Engineer: The target is the hydrocarbon binding protein from Lacticaseibacillus: MANSYKDLLNLSATGPLFGQLMLRDLLLPDLLGQETESITYWAGRSLARRLPVVEDDLTELFARVGFGILTPATSKRHQRMYTLSGTTVETRIANFEAPDFRIEAGFLAQSLQQELGCVVEAHETVDRHKKTITLTAVIDEKTPQPKTESHISLAEL

The starting binder is this nanobody, numbered sequentially along its chain: EVQLVESGGGLVQPGGSLRLSCAASGFNFEYKIMSWVRQAPGKGLEWIGRIDINGDTAYNPSLKSLVTISRDNSKNTLYLQMNSLRAEDTATYYCARVLWFDDDDEEDQLPGMKYWGQGTTVTVSS

Computed backbone of the complex, before any changes:
């Protein structure tokens, strides 16, 4: 159980990274308790509805919002896999027993769902040796969902 | 509008080296995963490699010892360094924004890339 605010102070991280770790990995679980994972997944999906980007722009958006470096891996008919990596991800994995990546999973699922027009759910798998996350989006082509008609163009921002 | 312009091709002798450039405009280059592909005359596209936004690279295993991909985000420019060139490296070389990888087993190309340039031709001949 990651439970020590003083352990955060032993990190050499400062500024935005320190704040993210405190908020995401200590404070938010303290506030949400046992429901943290279900709530943060839904929060990620809600965030994606407010930030509708196409799949081509997901790497840029993940980097800009500070989730990490999202790299496409394997694409199959019923699933798409991504690696989430970078300093933020490594630091969170290194310093917490169960860092929550459910916001990222929910964001990915909803982004794909609203682009593809069918149900998408996602889950994360931690690789503590490589200090990376695999995000696996599972696509249910048989269950229709609304598509978004307008996307944010990150090139124009 | 998105533009990718390759340059630096030309005639080179076997065993020589060449550095290709790709000037990017119309998008946030620093936040895009970029790749190089090539097409030999009469052949399909062959994936050379990619570079992510932090500069980490992955290469086609058959070309790994011959090529190096780099980027300069301050100049919106992608580079391909090629060494020890052979006649079979004669091709048109393209830079592109990565959309998706095909199945893991199809490591030699990235079909369906959304934006790519006109290409620059490299001829390896004495």
């Amino acid at each position: 159980m990651a439970n020590s605010y003083k352990d955060l102070l032993n990190l050499s991280a400062t500024g935005p990274l320190f704040g993210q770790l405190m908020l995401r990995d200590l404070l938010l679980p303290d506030l949400l308790g046992q429901e943290t994972e279900s709530i943060t997944y839904w929060a990620g999906r809600s965030l994606a509805r407010r930030l509708p980007v196409v799949e081509d722009d997901l790497t840029e958006l993940f980097a800009r919002v500070g989730f990490g470096i999202l790299t496409p891996a394997t694409s199959k008919r019923h699933q798409r896999m991504y690696t989430l990596s970078g300093t933020t991800v490594e630091t969170r994995i290194a310093n917490f027993e169960a860092p929550d990546f459910r916001i990222e999973a929910g964001f990915l699922a909803q982004s794909l769902q609203q682009e593809l027009g069918c149900v998408v759910e996602a889950h994360e798998t931690v690789d503590r040796h490589k200090k990376t996350i695999t995000l696996t989006a599972v696509i249910d082509e048989k269950t229709p969902q609304p598509k978004t008609e307008s996307h944010i163009s990150l090139a124009e921002l | 509008e998105v533009q990718l312009v390759e340059s630096g091709g030309g005639l080179v002798q076997p065993g020589g080296s060449l550095r290709l450039s790709c000037a990017a405009s119309g998008f946030n280059f620093e936040y895009k995963i970029m790749s190089w592909v090539r097409q030999a005359p009469g052949k399909g596209l062959e994936w050379i490699g990619r570079i992510d936004i932090n500069g980490d690279t992955a290469y086609n295993p058959s070309l790994k010892s011959l090529v190096t991909i780099s980027r300069d985000n301050s100049k919106n420019t992608l580079y391909l360094q090629m060494n020890s060139l052979r006649a079979e490296d004669t091709a048109t070389y393209y830079c592109a924004r990565v959309l998706w990888f095909d199945d893991d087993d199809e490591e030699d190309q990235l079909p369906g890339m959304k934006y790519w340039g006109q290409g620059t031709t490299v001829t390896v001949s004495s």

Analyst: All structures and changes in binding discussed here are computed predictions, not experimental observations.

Engineer: The first design carries Ile33→Thr + Lys114→Arg, in the binder's CDR1 and CDR3 loops. How does it fare?

Analyst: The starting nanobody has no reliable placement on the target, so neither old residue has assignable contacts. The design is inferior by the score. It too lacks a reliable placement, leaving the cause unclear.

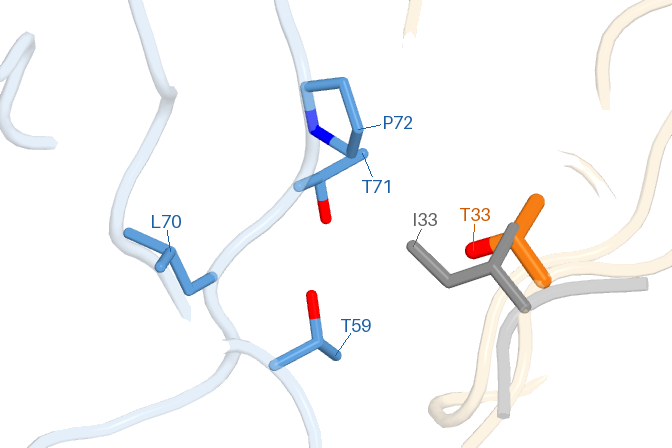
Ile33→Thr beside target Thr59, Leu70, Thr71 and Pro72, with the old side chain gray, the new one orange and target residues blue. Only one of the repeated predictions is pictured each time, with dashes for its possible hydrogen bonds; the text goes by what most predictions agree on, which may be fewer bonds.

Engineer: What about Lys114→Arg alone?

Analyst: It is about level with the parent sequence, the best design so far, and is not kept. Its position remains uncertain, but the comparison suggests that Ile33→Thr is behind the previous loss.

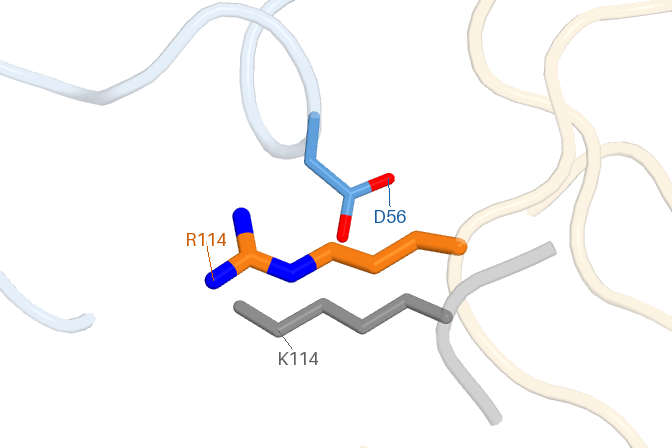
Lys114→Arg beside target Asp56.

Engineer: And Asp104→Ser, in the acidic stretch of CDR3?

Analyst: The score is essentially unchanged, so the parent sequence stays. Removing this negative charge yields no dependable contacts to interpret.

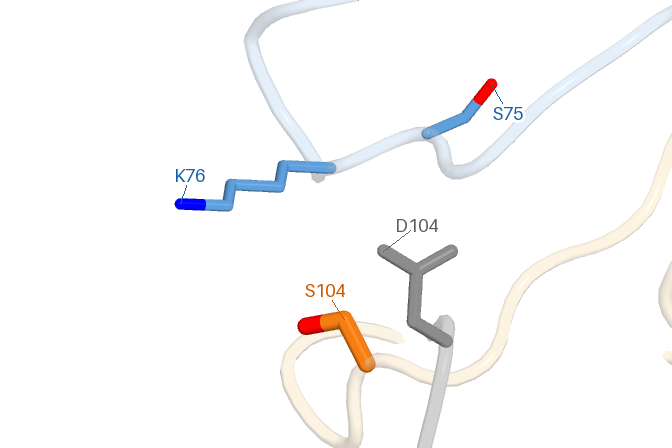
Asp104→Ser near target Ser75 and Lys76, with the old binder overlaid on the new pose.

Engineer: How does Asn28→Phe + Ile33→Thr do, both in CDR1?

Analyst: By the score it is inferior, again without a trustworthy pose. Both designs containing Thr33 lose ground, which casts suspicion on that smaller, polar side chain, though Phe28 may also contribute.

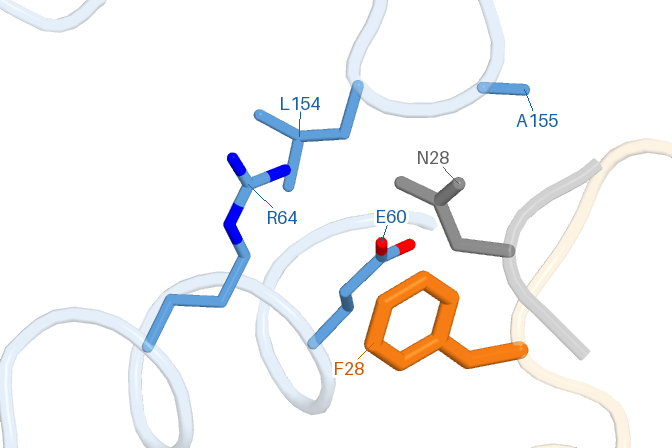
Asn28→Phe among target Glu60, Arg64, Leu154 and Ala155.

Engineer: What does Leu99→Lys do in CDR3?

Analyst: This design is superior by the score and becomes the parent sequence. The nanobody now takes a defined position, yet Lys99 makes no consistent contact with the target, so its contacts don't explain the gain. Replacing a hydrophobic side chain with a charged one may favor a different loop shape.

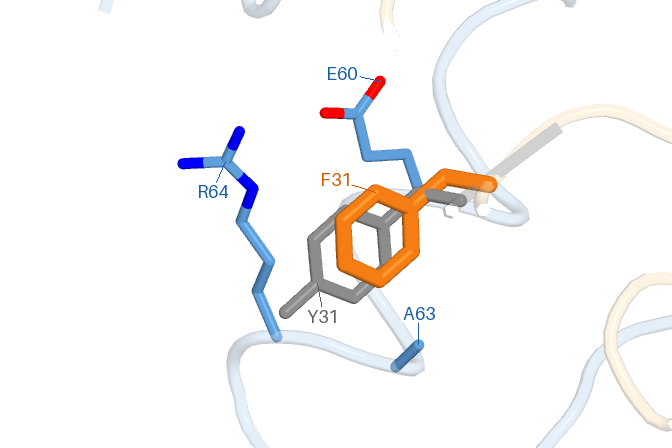
Tyr31→Phe beside target Glu60, Ala63 and Arg64.



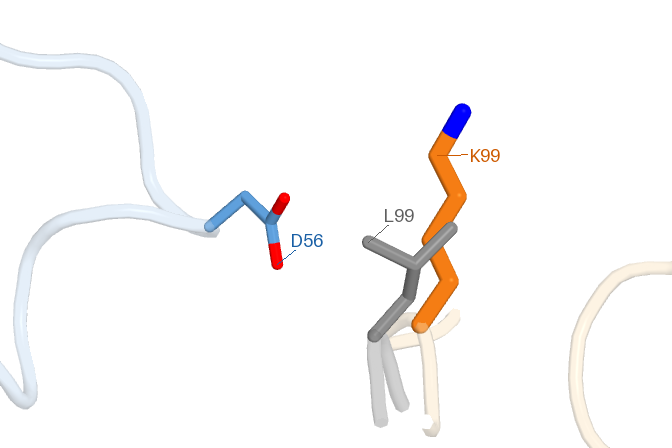
Leu99→Lys near target Asp56.

Engineer: Binder Tyr31, in CDR1, now rests against target Glu60, Ala63 and Arg64, on a helix. What happens with Tyr31→Pro?

Analyst: The result is far inferior by the score, and the defined pose disappears. Proline removes the aromatic ring and constrains the backbone, and either could disrupt the fit. By comparison, the fifth design, Tyr31→Phe on the starting sequence, keeps the ring and scores about level with that sequence, without a reliable pose, and is not kept.

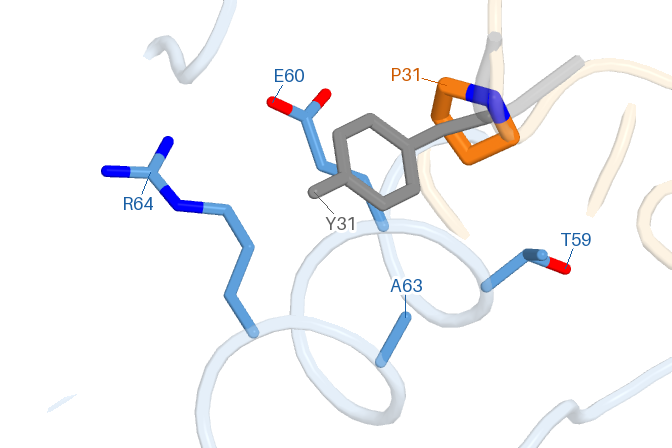
Tyr31→Pro overlaid on the earlier pose, with target Thr59, Glu60, Ala63 and Arg64.

Engineer: Binder Phe27, in CDR1, has no consistent target contact. How about Phe27→Met?

Analyst: It roughly ties with the parent sequence and is not adopted. Met27 grazes target Ala155, while binder Lys32 trades a hydrogen bond to the backbone of target Asp56 for a salt bridge with target Glu60. Those changes may offset each other.

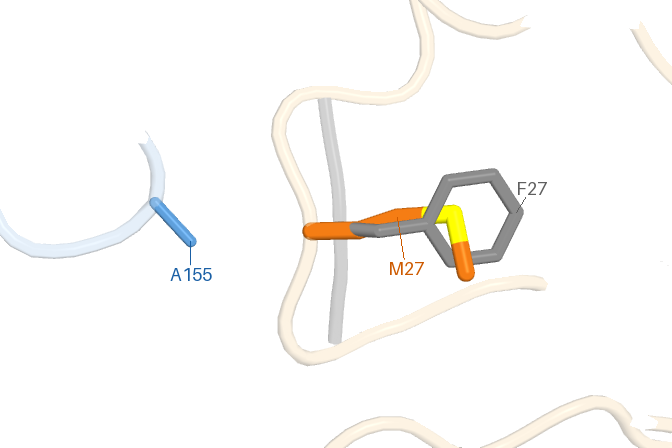
Phe27→Met beside target Ala155.

Engineer: Next is Tyr31→Asn + Trp100→Leu. Tyr31 lies on that helix, and Trp100, in CDR3, sits against target Glu55, Thr59, Leu70, Pro72 and Tyr82.

Analyst: By the score, this pair is far inferior. No reliable pose remains. The smaller replacements probably cannot cover the surface the aromatic rings do, but the loss cannot be assigned to either mutation alone.

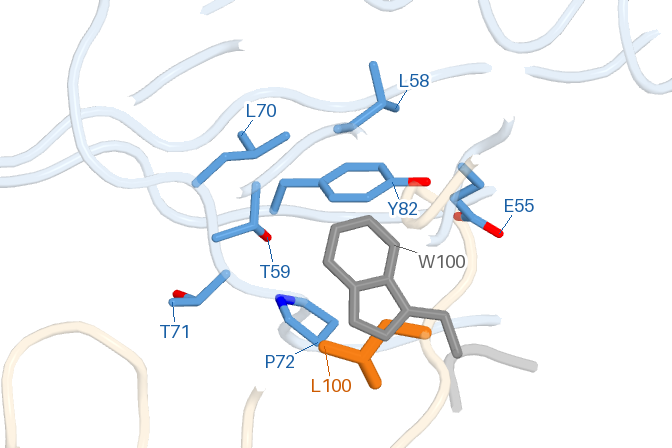
Trp100→Leu overlaid on the earlier pose, with target residues including Glu55, Thr59, Leu70, Pro72 and Tyr82.

Engineer: What of Phe27→Ser + Ile33→Phe in CDR1? Phe27 has no steady partner, while Ile33 touches target Thr71, on a strand.

Analyst: The design is inferior by a wide margin, and its placement becomes uncertain. Phenylalanine may crowd the strand, or serine may deprive the loop of internal support. The pair doesn't separate these possibilities.

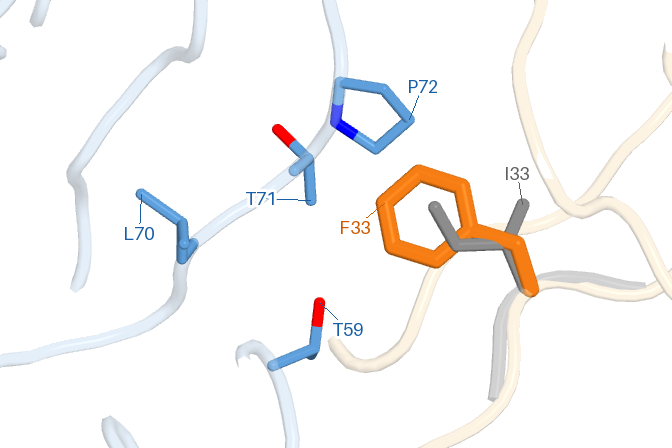
Ile33→Phe overlaid on the earlier pose, with target Thr59, Leu70, Thr71 and Pro72.

Engineer: And Trp100→Ala + Phe101→Tyr in CDR3? Trp100 spans the target's helix and strands, whereas Phe101 only brushes target Glu55 and Arg80.

Analyst: That is inferior by the score, with no dependable pose. Alanine strips away the broad indole ring, a plausible cause, although the hydroxyl added at position 101 could matter too.

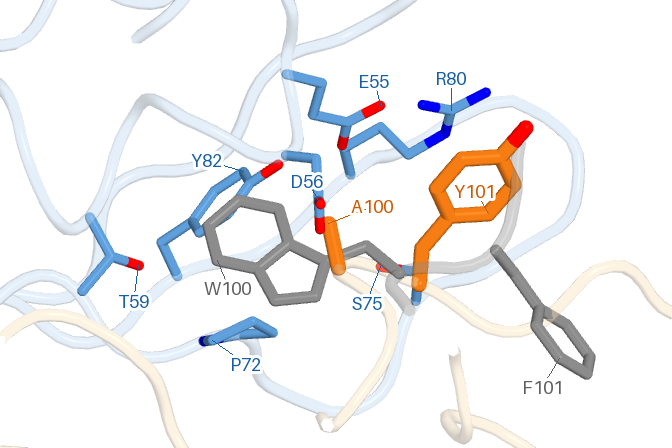
Trp100→Ala + Phe101→Tyr with target residues including Glu55, Thr59, Pro72, Arg80 and Tyr82.

Engineer: Consider Phe27→Met + Lys32→Tyr in CDR1. Phe27 lacks a steady contact, while Lys32 hydrogen-bonds to the backbone of target Asp56 and forms a salt bridge with target Asp57.

Analyst: The pair is superior by the score, and both mutations join Lys99 in the parent sequence. Tyr32 hydrogen-bonds to target Asp57 and Glu60, while Met27 has no stable target partner.

The pose also shifts. Binder Tyr31 gains packing against target Thr59, binder Ile53 in CDR2 meets target Thr71, and binder Arg97 forms a salt bridge with target Asp57. In exchange, binder Asn28 loses its hydrogen bond to the backbone of target Leu154, and binder Tyr31 and Ile33 leave target Arg64 and Thr71, respectively.

Since Phe27→Met alone is neutral, Tyr32 probably drives the gain, perhaps because it offers both a packing surface and a hydrogen-bond donor to the acidic helix.

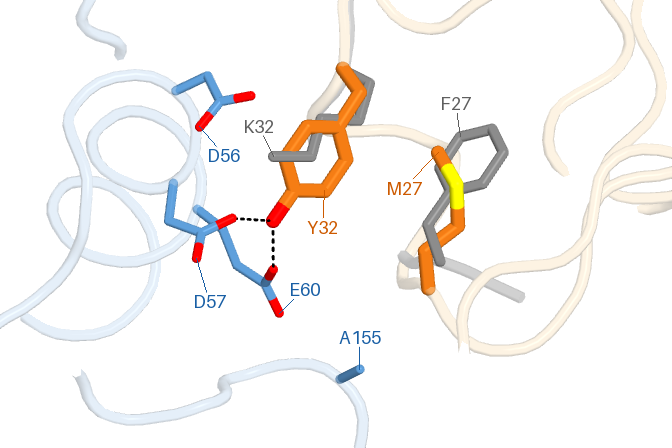
Phe27→Met + Lys32→Tyr with target Asp56, Asp57, Glu60 and Ala155.

Engineer: With binder Tyr32 bonded to target Asp57 and Glu60, what does Tyr32→His do?

Analyst: It is far inferior by the score, and the nanobody can no longer be placed reliably. Histidine is aromatic but shorter, so it may fail to reach the carboxylates as tyrosine does.

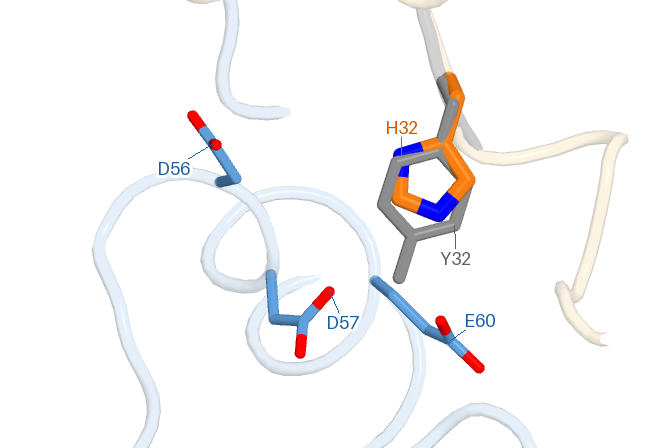
Tyr32→His beside target Asp56, Asp57 and Glu60.

Engineer: Binder Phe101 now nestles against target Glu55, Pro72, Ser75, Arg80 and Tyr82. How does Phe101→Tyr fare alone?

Analyst: The score puts it far below the parent sequence, and no clear pose survives. The only addition is a hydroxyl, which may clash in this snug site or become buried without a hydrogen-bond partner.

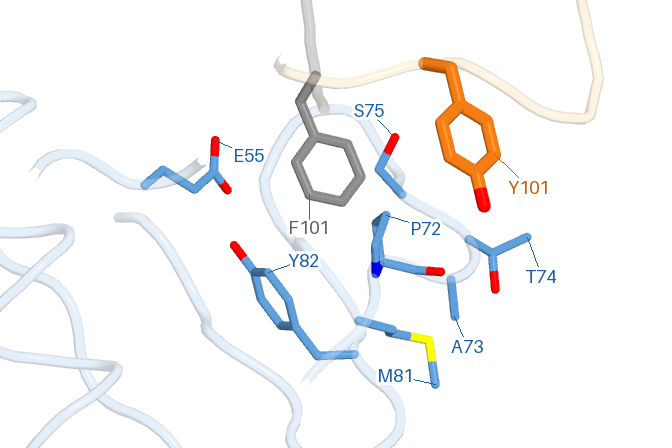
Phe101→Tyr overlaid on the earlier pose, with target residues including Glu55, Pro72, Ser75 and Tyr82.

Engineer: Binder Arg97, in CDR3, forms salt bridges with target Asp56 and Asp57. What follows from Arg97→Glu?

Analyst: A design that is far inferior by the score and has no reliable placement. Reversing the charge likely turns attraction to those aspartates into repulsion.

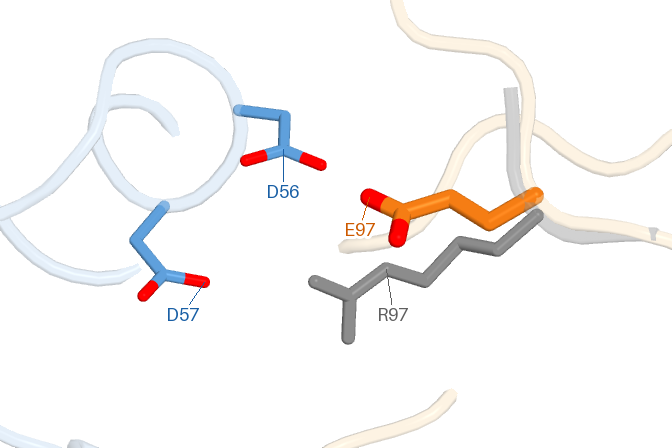
Arg97→Glu overlaid on the earlier pose, with target Asp56 and Asp57.

Engineer: Binder Lys114, in CDR3, makes a salt bridge with target Asp56. What does Lys114→Arg do in this parent sequence?

Analyst: Here it is far superior by the score, and it is carried forward. Arg114 keeps the bridge to target Asp56, adds another to target Glu115 and leans against target Val54. Binder Tyr32 and Phe101 gain packing with target Asp56 and Thr74, respectively, while binder Ile53 loses contact with target Ile69.

Arginine's longer reach and broad charged group probably let it span the acidic residues. The same mutation is neutral in the starting sequence, which suggests that it helps only once other changes have positioned the loop.

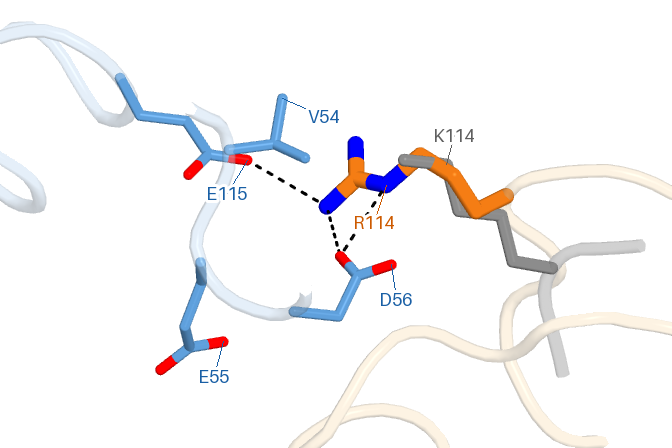
Lys114→Arg among target Val54, Glu55, Asp56 and Glu115.

Engineer: Binder Val98, in CDR3, only skims target Asp56. What about Val98→Leu?

Analyst: By the score it is far inferior, and the pose becomes uncertain. So slight a contact doesn't explain the loss. Leucine's different size and branching may disturb the loop that presents Arg97 and Trp100.

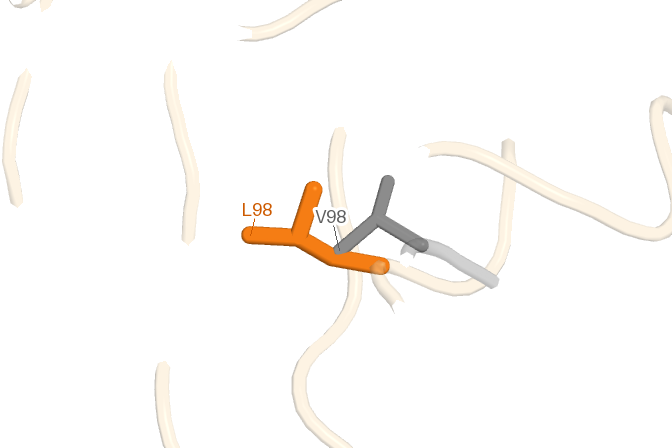
Val98→Leu overlaid on the earlier pose, with no target residue close enough to draw.

Engineer: Which design is best overall?

Analyst: The one carrying Phe27→Met + Lys32→Tyr + Leu99→Lys + Lys114→Arg. It is far superior to the start by the score, and its interface is predicted with confidence. Its sequence is: EVQLVESGGGLVQPGGSLRLSCAASGMNFEYYIMSWVRQAPGKGLEWIGRIDINGDTAYNPSLKSLVTISRDNSKNTLYLQMNSLRAEDTATYYCARVKWFDDDDEEDQLPGMRYWGQGTTVTVSS

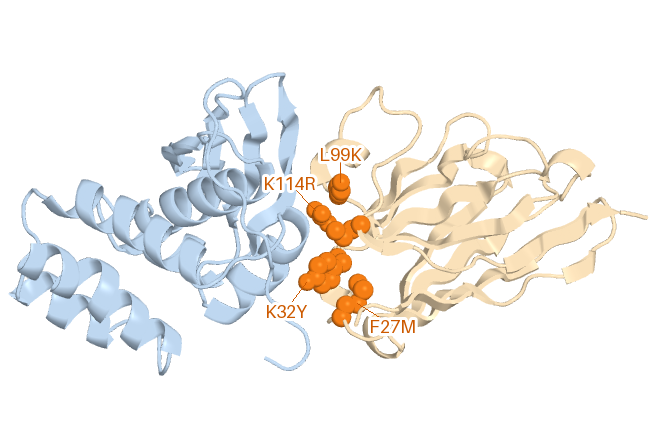
The whole final complex, with the target pale blue, the binder pale orange and side chains that differ from the start as orange spheres.

Engineer: So what does this target want from a binder?

Analyst: The predictions favor positive charges and hydrogen-bond donors facing the target's acidic patch of Asp56, Asp57, Glu60 and Glu115. On the binder, that means arginines at 97 and 114 and tyrosine at 32, supported by Asn28.

They also favor aromatic packing beside that patch: binder Tyr31 along the helix, Trp100 between helix and strands, and Phe101 against target Pro72, Thr74, Ser75, Arg80 and Tyr82. Binder Ile33 and Ile53 add hydrophobic contacts with target Pro72 and Thr71, and Lys99 is preferred to leucine, apparently for indirect reasons.

In the binder, they disfavor a negative charge at 97, proline at 31, histidine at 32, leucine at 98 and an added hydroxyl at 101. Shrinking Trp100 or replacing Ile33 also looks unfavorable, though that evidence comes only from paired mutations.